# A nanobody against a HicB family antitoxin

The binder covered a surface made of a helix face, neighbouring strands and an acidic loop. The target was a type II toxin-antitoxin system HicB family antitoxin from a Chloroflexota bacterium, possibly just one domain of it. All structures and outcomes here came from computational modelling of the interface, not from measurement.

Target sequence: MNPQHYSMLIQWDDEDNIYIVSIPELKLKTHGKTYDEAVKNALEVIELWLEVATSDGRPIPPPQKYVA

Starting nanobody (VHH): QVQLVESGGGLVQAGGSLRLSCAVSGRTSLIFSHGWFRQAPGKEREFVATIITAIDYALYADSVKGRFTISRDTAKNMVFLQMNSLKIEDTALYYCAVSKSGGYEDQSEVSQYDYWGQGTQVTVSS

Backbone model:
């Protein structure tokens, strides 16, 4: 699985003044102070999730396809 | 704005068991991990265990693997450390900690944790 194929929704959070990144296929969230940091953090969390899922035998949801 | 209160420490003989509890309250959104650290007199605070909440995955220091287990009761906002086969070397003040980091950095580092409890003393006697 390529971590960069998973979907990301990036939203601004006024309460904590940060960007929230949601990865819907994996039901994951993380955050960052900038757009770049938020994306970097999301990729790290996806990669860790995939490593743990492979090691534990957890099912891995496929990335969602773009539909035009 | 997270408050952490540890309990469950005490005096126990080597080979015995203790279960530490950490009550977590306040602004608990965006918590990345719950950690346990310990500090013996004259030593630096050292990593014991952490649980990464988003992926429900636990990491342990080599010195405690197979003996200690971290767990959560999400409904009660509680984090636990089950300590079995205790050794004299486990004697320390045990701290619960919370990280609100956004990425996977070294979760064994003290600097990754934003909020700390006051600690609970564990004393293991021969």
């Amino acid at each position: 699985m390529n971590p960069q194929h998973y979907s990301m929704l990036i939203q601004w959070d006024d309460e904590d003044n940060i960007y929230i990144v949601s990865i819907p296929e994996l039901k994951l969230k993380t955050h960052g102070k900038t757009y770049d940091e938020a994306v970097k953090n999301a990729l790290e969390v996806i990669e860790l999730w995939l490593e743990v899922a492979t090691s534990d035998g957890r099912p891995i949801p496929p990335p969602q396809k773009y539909v035009a | 704005q997270v408050q952490l209160v540890e309990s469950g420490g005490g005096l126990v003989q080597a080979g015995g068991s203790l279960r530490l509890s950490c009550a977590v309250s306040g602004r608990t959104s965006l918590i990345f991990s719950h950690g346990w650290f310990r500090q013996a007199p004259g030593k630096e605070r050292e990593f014991v265990a952490t649980i990464i909440t988003a992926i429900d995955y636990a990491l342990y220091a080599d010195s405690v693997k197979g003996r200690f287990t971290i767990s959560r009761d999400t409904a009660k906002n509680m984090v636990f450390l089950q300590m079995n086969s205790l050794k004299i070397e486990d004697t320390a003040l045990y701290y619960c900690a919370v990280s609100k980091s956004g990425g996977y950095e070294d979760q064994s580092e003290v600097s990754q944790y934003d909020y700390w409890g006051q600690g609970t003393q564990v004393t293991v006697s021969s």

Numbering runs sequentially along each chain, without an antibody scheme. Each mutant was made from, and compared with, the best design up to that point, called the parent.

## 1. Y104T

In the binder's CDR3, Tyr104 packed against target Leu48 and made a backbone hydrogen bond to Glu44. The replacement improved predicted affinity and was carried forward. Thr104 kept the bond and nestled against target Glu44, Val45 and Leu48, although binder Leu30 lost contact with target Ile20. A short, branched side chain probably fitted the helix more snugly than a ring.

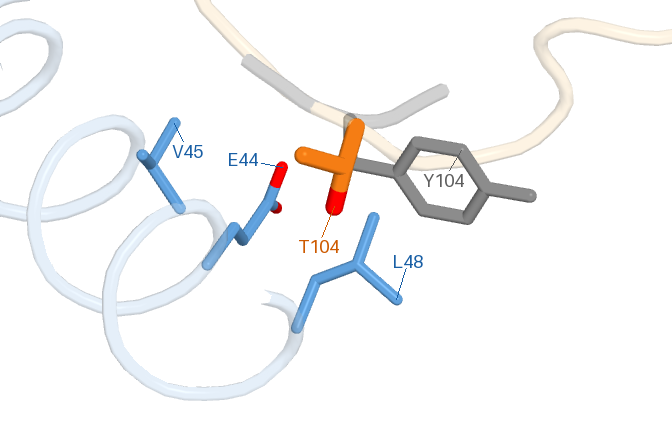
Y104T beside target Glu44, Val45 and Leu48, with the old side chain gray, the new one orange and target residues blue. Throughout, dashed lines are the polar contacts of just the one model drawn; the discussion ignores those that don't recur across predictions.

## 2. S29I

Binder Ser29, in CDR1, hydrogen-bonded to Asp16 in the target's acidic loop. S29I weakened predicted binding. Isoleucine found no lasting contact, and its neighbours rearranged, with binder Leu30 leaving target Asp16 and His31. Losing the hydroxyl probably removed an anchor for CDR1.

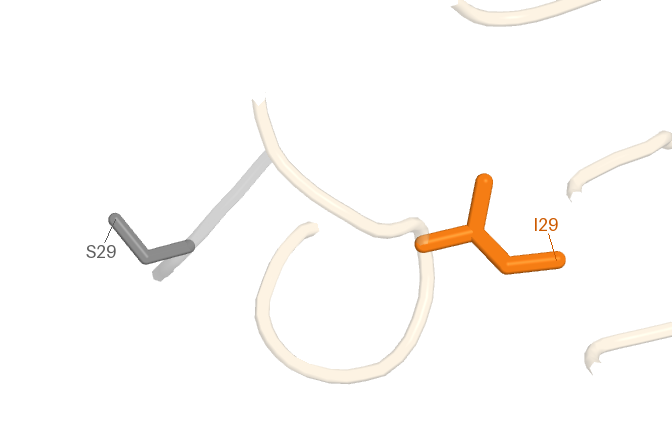
S29I, with the old binder laid onto the new pose and no target residue near enough to draw.

## 3. I55S

Binder Ile55, in CDR2, rested on target Leu48 and Trp49. For predicted binding, I55S was severely detrimental. The mutant could not be placed reliably on the target. Serine was presumably too small and polar to cover this hydrophobic patch.

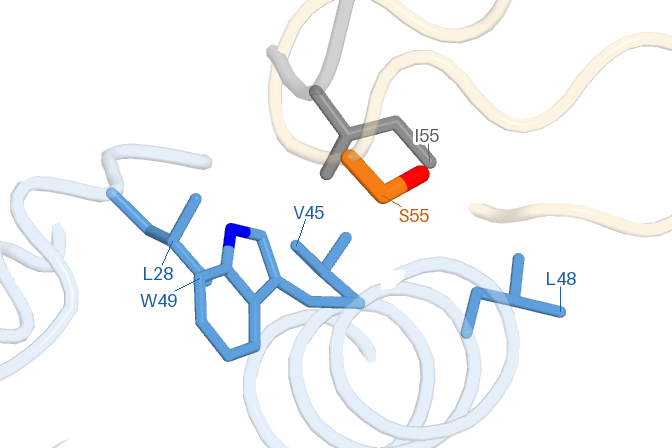
I55S with target Leu28, Val45, Leu48 and Trp49.

## 4. L30A, S33P, I55F, E105I

Binder Leu30 touched target Asp16, Ile18 and His31, while Ser33 had no stable partner. Ile55 lay on target Leu48 and Trp49, and Glu105 sat near the like-charged target Glu44. The predicted outcome was a loss of binding. Phe55 reached target Leu28 and Val45 as well, and Ile105 packed and backbone-bonded to Glu44, but neither Ala30 nor Pro33 engaged the target. Lost packing at position 30 may have outweighed the gains, though no replacement was isolated.

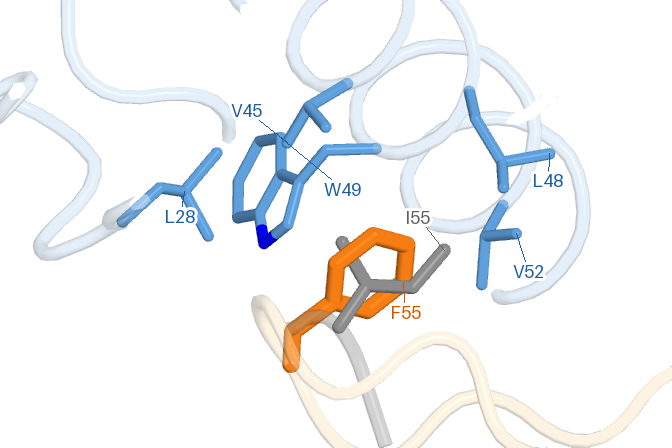
I55F with target Leu28, Val45, Leu48, Trp49 and Val52.

## 5. S29G, Y57Q, K100V, T104D

Binder Ser29 bonded to target Asp16, Tyr57 leaned on Val52, Lys100 made a backbone bond to His31, and Thr104 sat against the helix. This mutant was predicted to bind far less strongly than the parent. No dependable pose emerged. Placing an aspartate beside target Glu44 was one plausible cause, but all three CDRs had changed together.

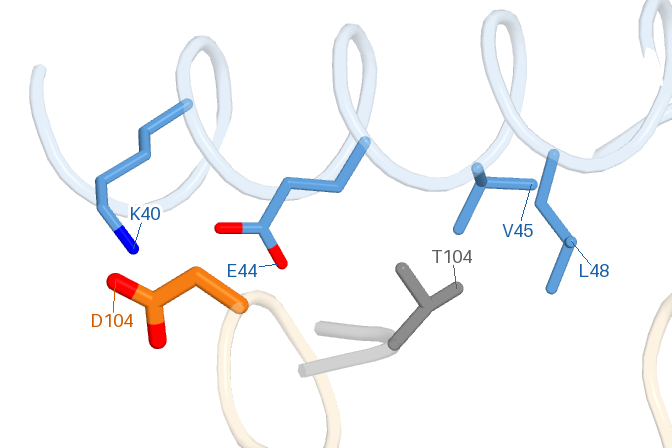
T104D, laid onto the parent's pose, with target Lys40, Glu44, Val45 and Leu48.

## 6. L30T

Binder Leu30 lay across target Asp16, Ile18 and His31. The modelling suggested probably no real difference in affinity, and the parent stayed. Thr30 still touched Ile18 and now hydrogen-bonded to Asp16, so a polar contact apparently made up for reduced packing.

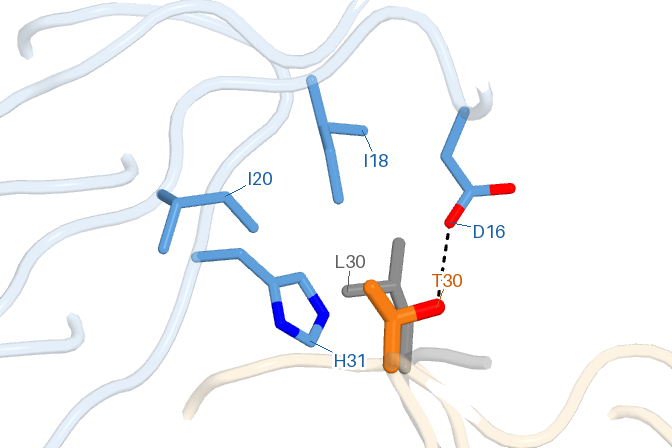
L30T with target Asp16, Ile18, Ile20 and His31.

## 7. S101N

Binder Ser101, in CDR3, only grazed target His31. Predicted affinity improved with S101N, which joined Y104T in the parent. Asn101 made equally little contact, so the interface offered no explanation. An effect on loop shape was possible.

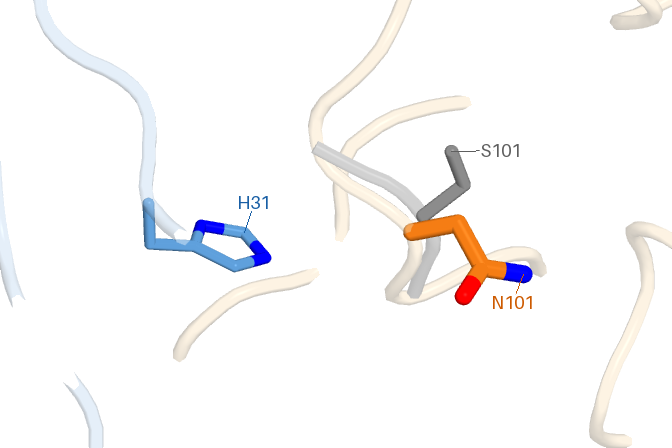
S101N beside target His31.

## 8. F32N, T104V, E105K, Q107L

Binder Phe32 touched target Val45, Thr104 lay against the helix, and Gln107 had no regular partner. Glu105 now formed a salt bridge with target Lys40, and packed and backbone-bonded to Glu44 despite their like charges. Together the replacements had essentially no effect on predicted binding and were not kept. Val104 reproduced threonine's contacts, consistent with shape mattering there. Lys105 retained only the packing on Glu44, while Asn32 and Leu107 made no lasting contact. Gains and losses may have cancelled.

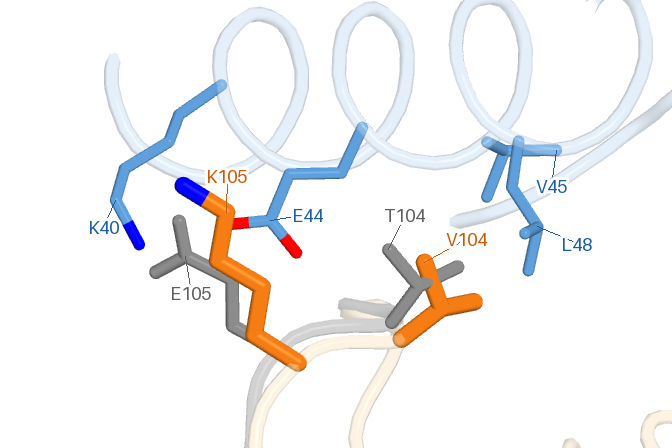
T104V and E105K with target Lys40, Glu44, Val45 and Leu48.

## 9. G102H

Binder Gly102 made a backbone hydrogen bond to Thr30 on a target strand. In terms of modelled binding, G102H was highly detrimental. His102 bonded to Thr30 and pressed against it and target Asn41. However, binder Thr104 lost its backbone bond to target Glu44, Phe32 left Val45, and Tyr57 left Leu48. The added bulk probably pushed the loops off the helix.

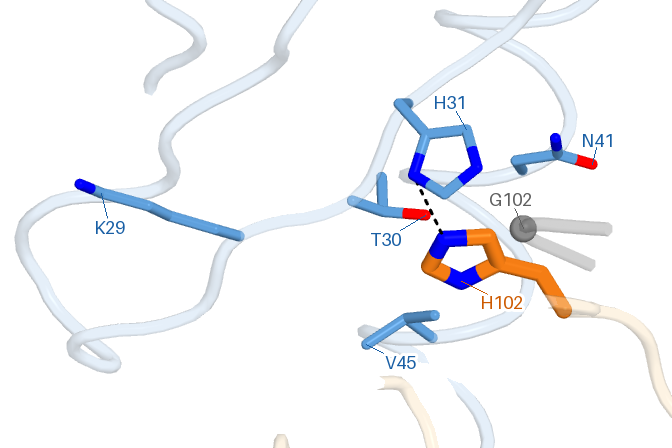
G102H with target Lys29, Thr30, His31, Asn41 and Val45.

## 10. N101P

Binder Asn101 made only glancing contact with target His31. The computed outcome was a large loss of binding. No credible pose was found. Proline restricts the backbone and lacks an amide hydrogen, which may have distorted a stretch that bound through backbone hydrogen bonds.

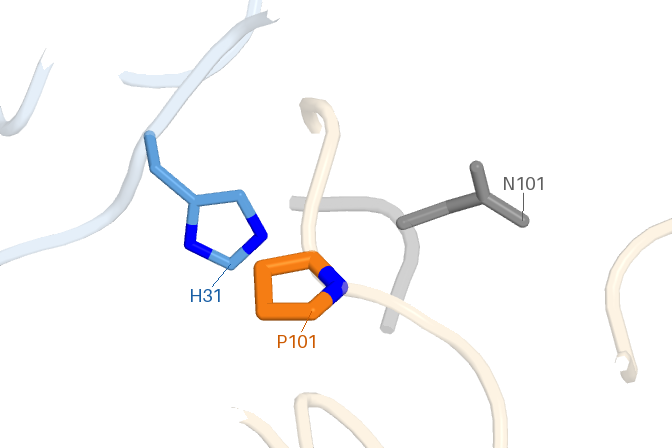
N101P, laid onto the parent's pose, beside target His31.

## 11. R27N, A54D, I55M, G103Q

Binder Arg27 formed a salt bridge with target Asp16 and bonded to the Glu15 backbone. Ala54 brushed target Leu28 and Lys29, Ile55 covered Leu48 and Trp49, and Gly103 made a backbone bond to Asn41. The mutant appeared, in the prediction, to bind much more weakly than the parent. Its placement was uncertain. Losing the salt bridge, adding charge near a hydrophobic patch or crowding the glycine site could each have contributed.

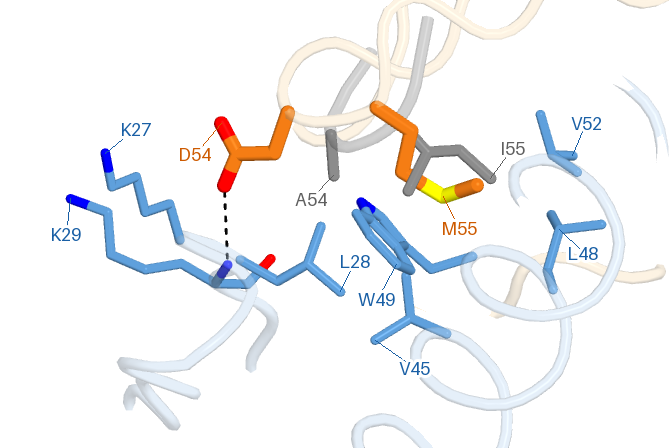
I55M and A54D with target residues including Leu28, Lys29, Leu48 and Trp49.

## 12. N101L

Binder Asn101 sat at the very edge of contact with target His31. The prediction for N101L pointed to a steep drop in affinity. The complex could not be modelled with confidence. Leucine is close to asparagine in size, so polarity or backbone preference may have mattered, though the contacts did not reveal why.

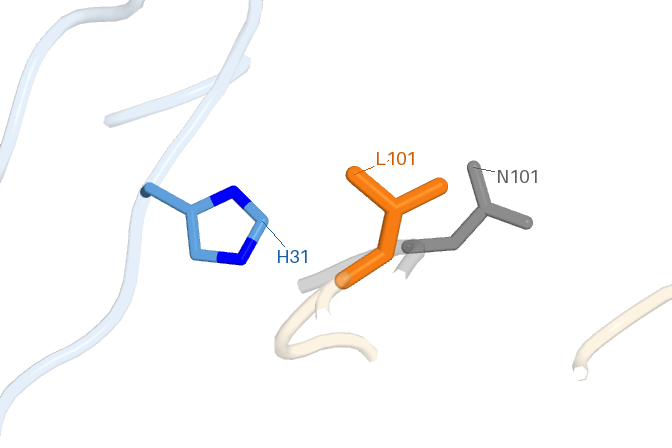
N101L beside target His31.

## 13. T104H

Binder Thr104 packed against target Glu44, Val45 and Leu48, with a backbone bond to Glu44. T104H greatly weakened predicted affinity. His104 scarcely reached Glu44, and binder Glu105 lost its packing and backbone bond there too. Like tyrosine, the ring seemed to fit the helix less well than a compact, branched side chain.

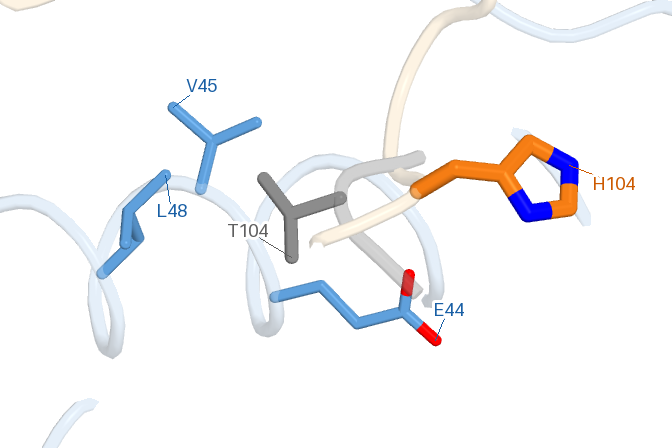
T104H with target Glu44, Val45 and Leu48.

## 14. A54V

Binder Ala54, in CDR2, lightly touched target Leu28 and Lys29. A54V left predicted binding about the same and was not adopted. Val54 packed against both residues, suggesting there was room for it but little to gain.

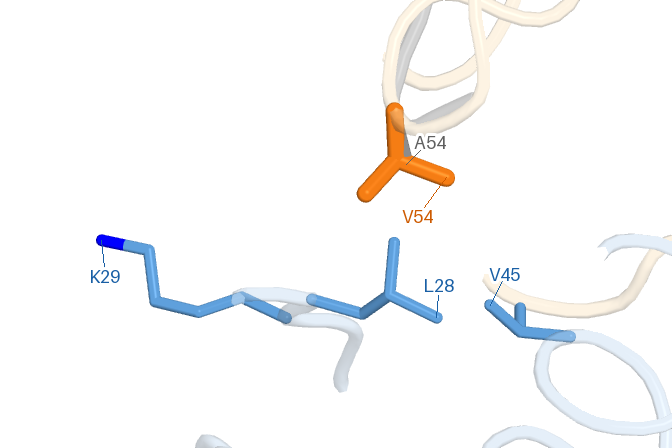
A54V with target Leu28, Lys29 and Val45.

## 15. F32N, T53V, E105R, Q107K

Binder Phe32 rested on target Val45, and Glu105 paired with Lys40 while lying against Glu44. Thr53 and Gln107 had no consistent contacts. For predicted binding, the combination was beneficial, and all four replacements entered the parent.

Arg105 gave up the salt bridge but kept the packing and backbone bond to Glu44, without the charge clash. Asn32 just reached target Thr30, while Val53 and Lys107 stayed out of contact. Binder Ala54 now met target Val45, and Thr104 gained a hydrogen bond to the Glu44 backbone. Relieved repulsion may have helped, but no single replacement could be credited, and mutant 8 had reversed the same charge without a net gain.

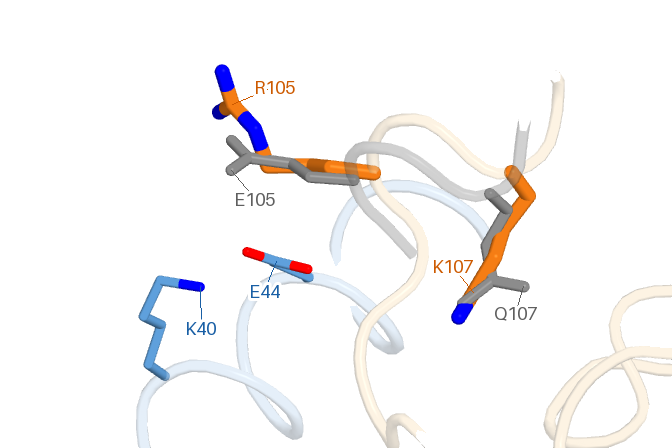
E105R and Q107K with target Lys40 and Glu44.

## 16. S29D

Binder Ser29 still hydrogen-bonded to target Asp16. The predicted result of S29D was a loss of binding, so the parent stayed. Asp29 put a negative charge next to Asp16, and binder Arg27 traded its bond to the target Glu15 backbone for a salt bridge with that residue. As with isoleucine, the missing hydroxyl bond was a likely cause, here compounded by repulsion.

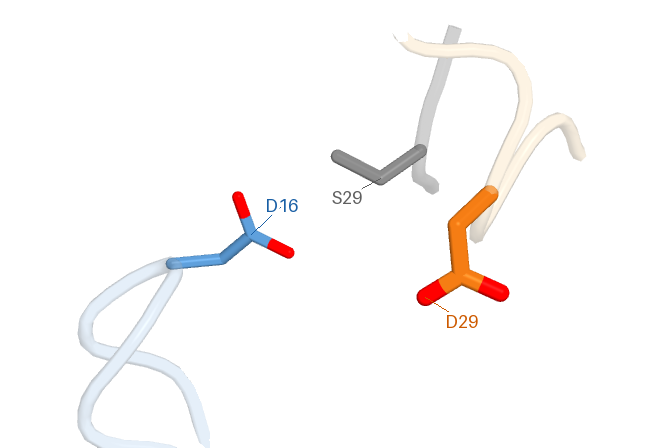
S29D beside target Asp16.

## Final design and target preferences

The best design was mutant 15, carrying F32N, T53V, S101N, Y104T, E105R and Q107K. It was predicted to bind far better than the starting nanobody, with a confidently modelled interface.

Final sequence: QVQLVESGGGLVQAGGSLRLSCAVSGRTSLINSHGWFRQAPGKEREFVATIIVAIDYALYADSVKGRFTISRDTAKNMVFLQMNSLKIEDTALYYCAVSKNGGTRDKSEVSQYDYWGQGTQVTVSS

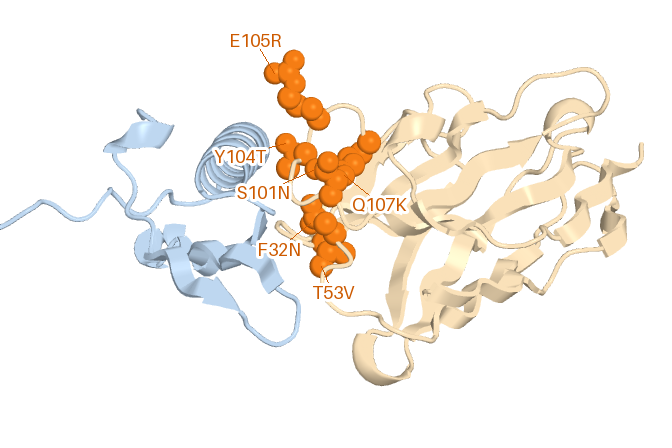
The final complex, with the target pale blue, the binder pale orange and side chains that differ from the start as orange spheres.

The predictions favored a CDR3 lying close against the target, with binder positions 100 and 102 to 105 making backbone bonds to target His31, Thr30, Asn41 and Glu44. That stretch did best with asparagine at 101, glycine at 102 and a small, branched residue such as threonine at 104. Arginine suited 105, although it was only tested alongside other replacements.

In CDR2, the models favored hydrophobic Ile55 over target Leu28, Leu48 and Trp49, with Tyr57 on Val52. In CDR1, they favored Arg27 and the Ser29 hydroxyl facing the target's acidic loop, with leucine or threonine at 30. The binder changes they argued against were isoleucine or aspartate at 29, serine at 55, proline or leucine at 101, bulk at 102 and rings at 104.